A minibinder against a bacterial CheY-like response regulator

The target was a bacterial response regulator with CheY-like receiver, AAA-type ATPase and DNA-binding domains.

Target sequence used: MGYSKLLVVDDEQAFLSVMQKRLSRRGIDVSLAKSGEEAITEITETRDFDVVILDVRMPGLDGIQVLKEIKKISPQTQVIVLTAHPSFEAALEVTNLGAFAYLIKPCDFEELVTKVLQAAARRRRPPGCLSPVLEQQYFEETR

Starting binder sequence: NRERLLALFIELLQEVMQEAPDASDEERRRILKIFQKFYKRMMQNGEEPTKEELFEAFERFMEEQ

All structures and binding outcomes here came from computation, and none was measured.

Round 1. The first substitution was E to Q at position 19, a site in the binder's first helix with no steady hold on the target. The predicted consequence was essentially preserved binding. Q19 found no lasting partner either, so the charge there probably mattered little. The starting sequence remained the working design.

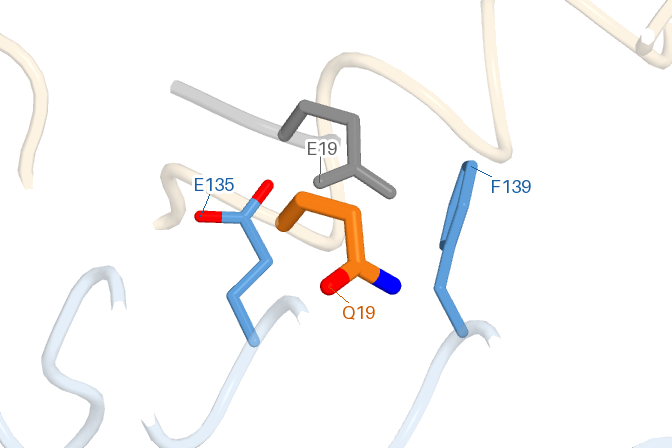
E to Q at binder position 19 near target E135 and F139, with the old side chain gray, the new one orange and target residues blue. Dashes in these pictures mark polar contacts in a single prediction; the text counts only contacts that most of the models share.

Round 2. L to Q at position 6 replaced a first-helix leucine that lay against target P86, S87 and F88. This lowered the predicted affinity. Q6 hydrogen-bonded to the backbone of F88, and binder L13 reached that residue too, but the leucine's packing was gone. One polar bond apparently could not make up for that nonpolar cover.

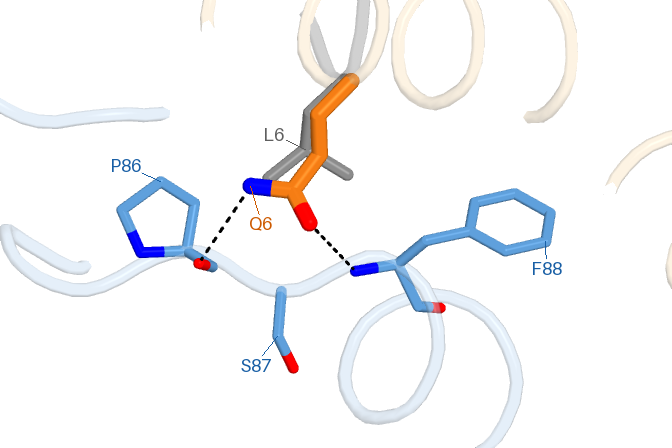
L to Q at binder position 6, with target P86, S87 and F88.

Round 3. In the second helix, L to N at position 32 changed a residue resting on target T95 and N96. The binder was now predicted to bind less readily. N32 touched target L92 instead, and binder R28 lost its hydrogen bond to the N96 backbone. A small amide seemed a poor stand-in for leucine on this surface.

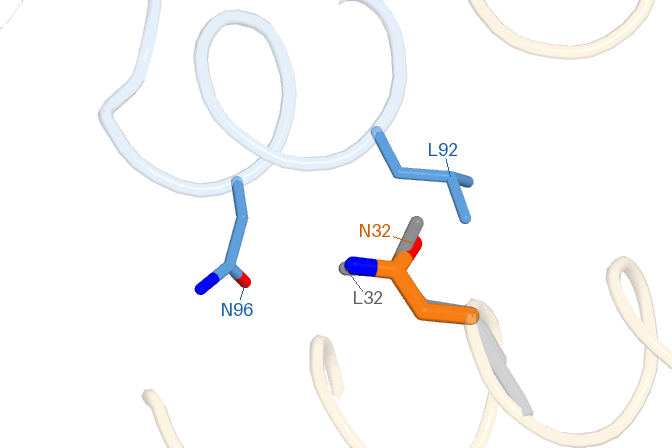
L to N at binder position 32, with target L92 and N96.

Round 4. I to L at position 10 came together with L to F at position 32. I10 had contacted target A91 and Y102, while L32 had covered T95 and N96. The consequence was greatly weakened binding in the prediction. The complex could not be placed reliably, leaving no contacts to interpret. Both substitutions kept hydrophobic character, which suggested a problem of shape, though neither could be singled out.

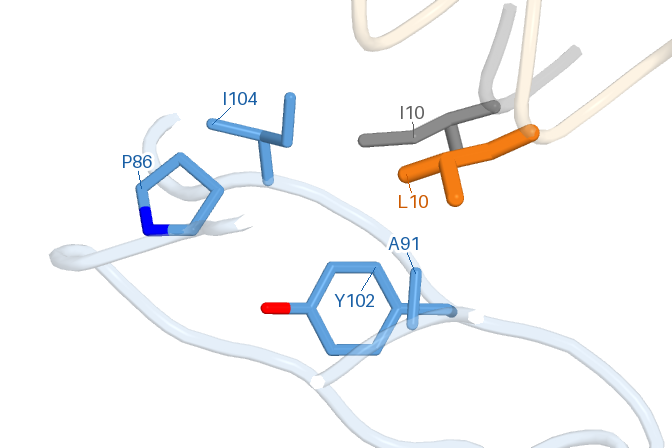
I to L at binder position 10, with target P86, A91, Y102 and I104.

Round 5. F to L at position 35 exchanged a second-helix ring that leaned on target F88. This raised the predicted affinity. L35 still met F88, binder L13 joined it there, and binder L32 gained target L92, although the R28 hydrogen bond to N96 disappeared. The smaller side chain may have let both helices settle more closely on the hydrophobic patch. This became the working design.

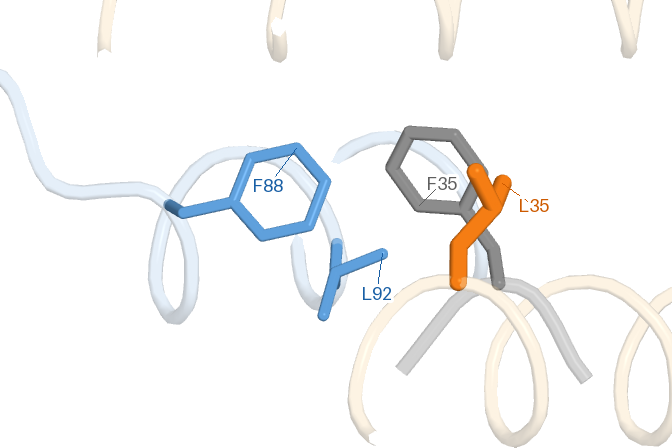
F to L at binder position 35, with target F88 and L92.

Round 6. P to R at position 21, in the loop, accompanied D to R at position 25, in the second helix. Neither old residue had a steady target contact in the working design. The binder was now expected to bind more readily. It shifted, with binder Q14 gaining packing against target Y102 and binder L13 leaving T95. R21 only grazed target R122, a like charge, and R25 had no partner, so their own contacts did not explain the gain. Both were carried forward.

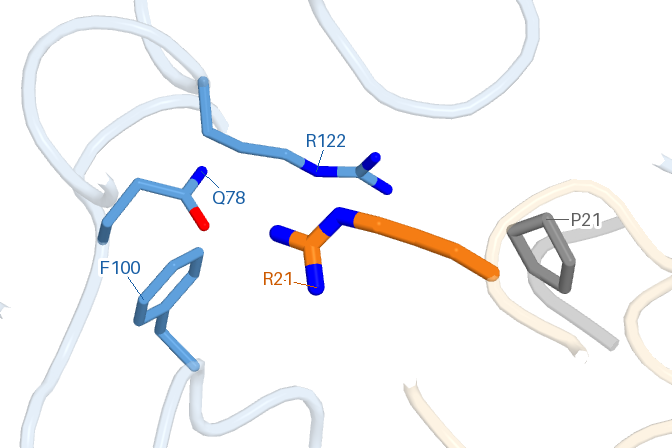
P to R at binder position 21, with target Q78, F100 and R122.

Round 7. L to D at position 32 replaced a leucine that by then spanned target L92, T95 and N96. The modelled consequence was much weaker binding. In a shifted pose, D32 touched L92 and hydrogen-bonded to N96 but missed T95. As with asparagine, nonpolar cover was lost, and stripping water from a carboxylate probably added to the cost.

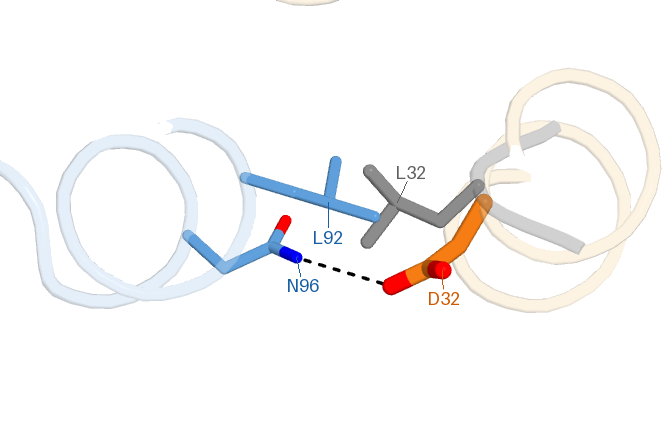
L to D at binder position 32, with target L92 and N96.

Round 8. L to I at position 13 was paired with Q to Y at position 36. L13 had nestled among target F88, A91 and L92, and Q36 had touched L92. Predicted affinity fell sharply. I13 added T95 and Y36 added F88 and E89, but the binder moved, loosening its Q14 from target Y102 and its L32 from T95. Either the new branching or the large ring might have disturbed the fit.

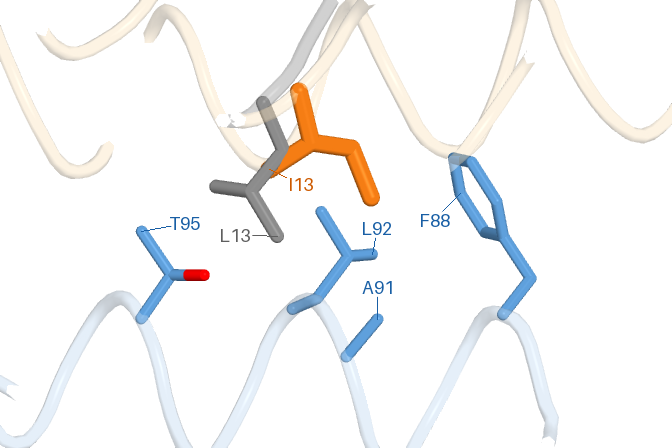
L to I at binder position 13, with target F88, A91, L92 and T95.

Round 9. This round combined L to K at position 6 with Q to L at position 14. L6 had covered target P86, S87 and F88, while Q14 lay against Y102 and hydrogen-bonded to its backbone. The binder was predicted to bind far less readily. The pose moved, K6 made no lasting contact, and L14, whose side chain cannot hydrogen-bond, merely brushed Y102. Either loss could have been responsible.

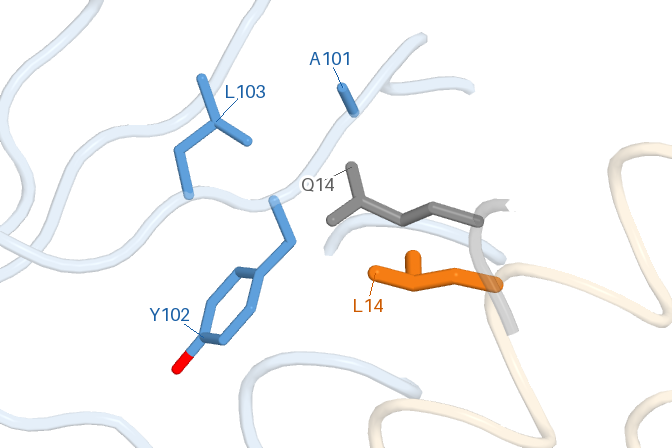
Q to L at binder position 14, with target A101, Y102 and L103.

Round 10. F to H at position 9 came with M to D at position 62. F9 had rested on target F88, whereas M62, in the third helix, had no steady target contact. The computed consequence was severely weakened binding. H9 kept F88 and hydrogen-bonded to target Y138, as the binder shifted onto target L134 and E141. A more polar ring might have suited F88 poorly, or D62 might have unsettled the binder's fold.

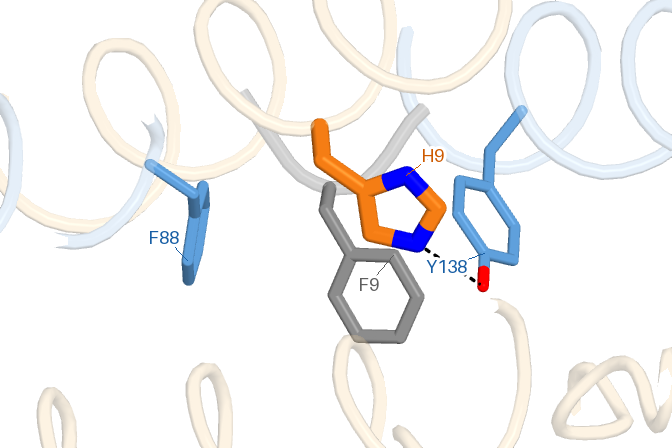
F to H at binder position 9, with target F88 and Y138.

Round 11. Q to P at position 14 replaced the glutamine that touched target Y102 and bonded to its backbone. The predicted affinity dropped. The binder shifted and P14 held no steady contact. Proline could not supply the hydrogen bond, and it probably strained the first helix as well.

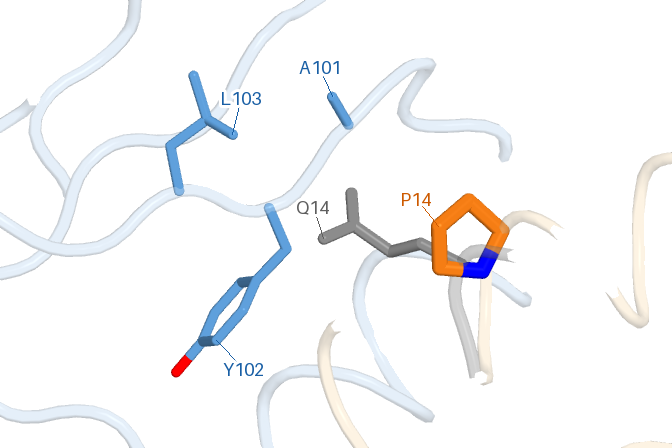
Q to P at binder position 14, with target A101, Y102 and L103.

Round 12. F to M at position 9 again changed the ring beside target F88. The binder was expected to bind about as before. The pose moved, but M9 maintained the F88 contact, suggesting that a flexible hydrophobic side chain could serve in place of an aromatic one. The working design kept F9.

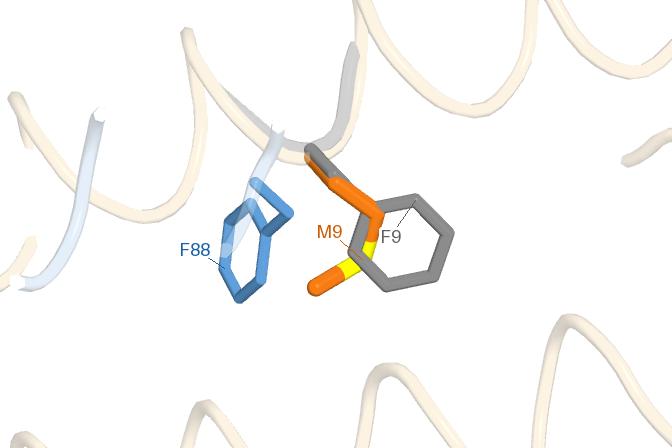
F to M at binder position 9, with target F88.

Round 13. Q to N at position 14 shortened the amide side chain that met target Y102 and its backbone. The predicted consequence was stronger binding. With the binder repositioned, N14 retained the backbone hydrogen bond and lay against target A101. Being one carbon shorter, it may have held this strand with less flexibility to give up. N14 entered the working design.

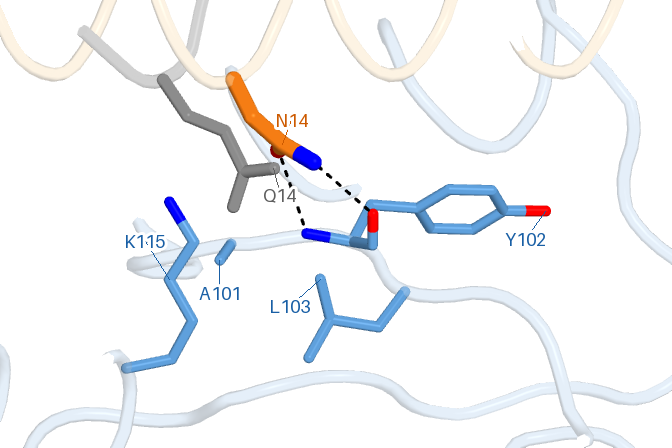
Q to N at binder position 14, with target A101, Y102, L103 and K115.

Round 14. I to W at position 10 replaced a residue then seated against target Y102 and I104. This lowered the predicted affinity drastically. No trustworthy arrangement of the complex emerged, and the likeliest explanation was that the indole was too large for the space.

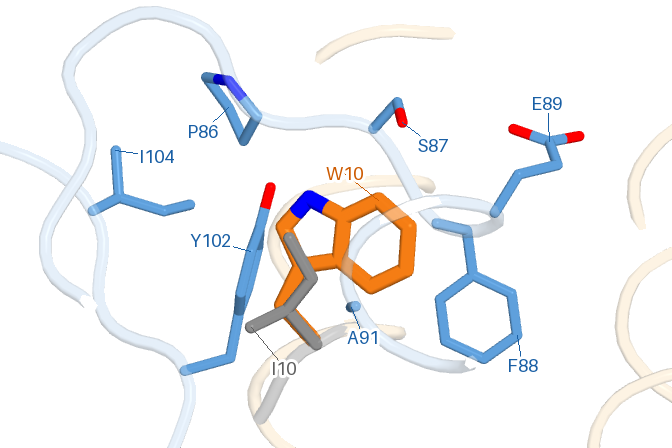
I to W at binder position 10, laid onto the earlier pose, with target residues including F88, A91, Y102 and I104.

Round 15. Q to G at position 36 removed a second-helix side chain that touched target L92. Binding was predicted to be about as ready as before. G36 only skimmed target F88 and L92, while binder R21 lost its contact with the like-charged target R122. The glutamine probably contributed little, but it stayed in the working design.

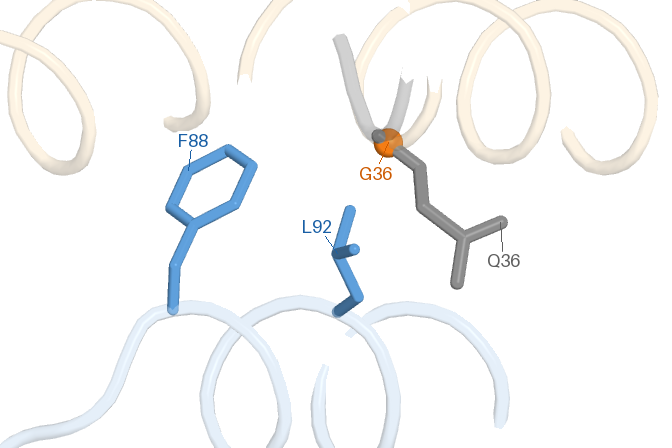
Q to G at binder position 36, with target F88 and L92.

Round 16. L to W at position 6 was joined by R to H at position 29. L6 had lain across target P86, S87 and F88, and R29, in the second helix, just reached N96. The modelled consequence was much weaker binding. W6 kept P86 and S87 but lost F88, while H29 still grazed N96. That made the bulky tryptophan the likelier cause, though it was not tested alone.

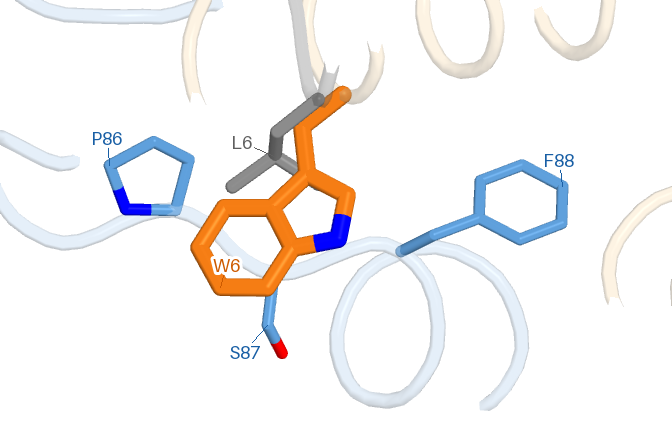
L to W at binder position 6, with target P86, S87 and F88.

Round 17. L to K at position 6 was combined with L to F at position 32. The leucines had covered target P86, S87 and F88, and target L92, T95 and N96, respectively. Predicted affinity dropped steeply. In the shifted pose F32 kept all its partners, whereas K6 again had none. This pointed toward the lysine, but F32 had also appeared in the poor result of round 4 and could not be cleared.

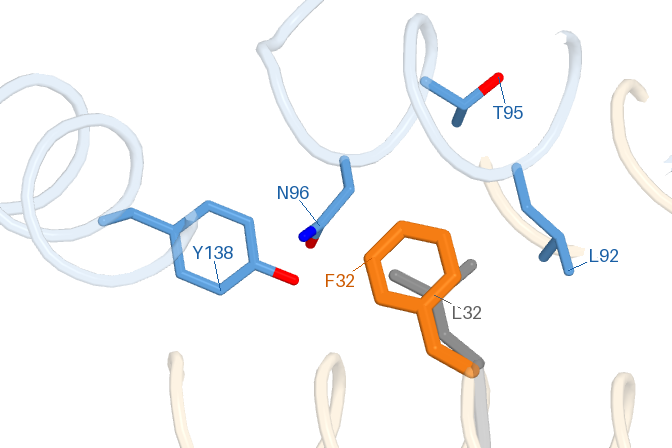
L to F at binder position 32, with target L92, T95, N96 and Y138.

The best design was the one from round 13, carrying N14, R21, R25 and L35. It had a confidently modelled interface and was predicted to bind far better than the start.

Final binder sequence: NRERLLALFIELLNEVMQEARDASREERRRILKILQKFYKRMMQNGEEPTKEELFEAFERFMEEQ

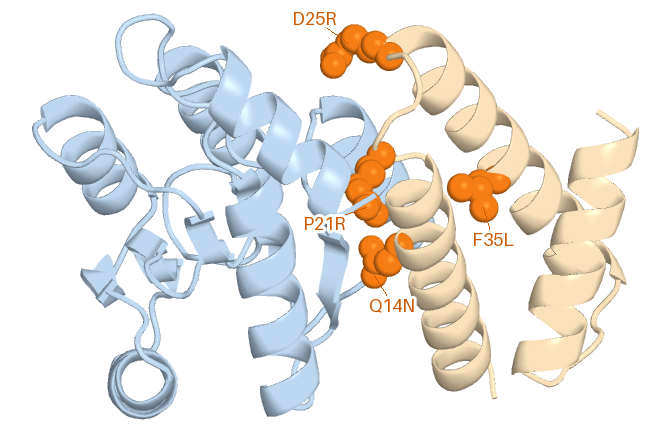
The final complex, with the target pale blue, the binder pale orange and side chains that differ from the start as orange spheres.

The predictions favored a closely fitted hydrophobic face over target F88, A91, L92 and T95. Binder L6, F9, L13 and L32 supplied much of it, supported by M17 and Y39, which were never varied. Leucine was the best residue tried at positions 6 and 32, methionine could replace phenylalanine at 9, and leucine improved on phenylalanine at 35. Beside this patch, the models favored isoleucine at 10 against target Y102 and I104, and a short amide at 14 bonding to the Y102 backbone. Positions 19 and 36 each tolerated a change, and the arginines at 21 and 25 helped as a pair for unclear reasons.

The predictions argued against polar or charged side chains at 6 and 32, tryptophan at 10 and proline at 14. New hydrogen bonds did not rescue lost hydrophobic packing, and added contacts did not by themselves mean better predicted binding.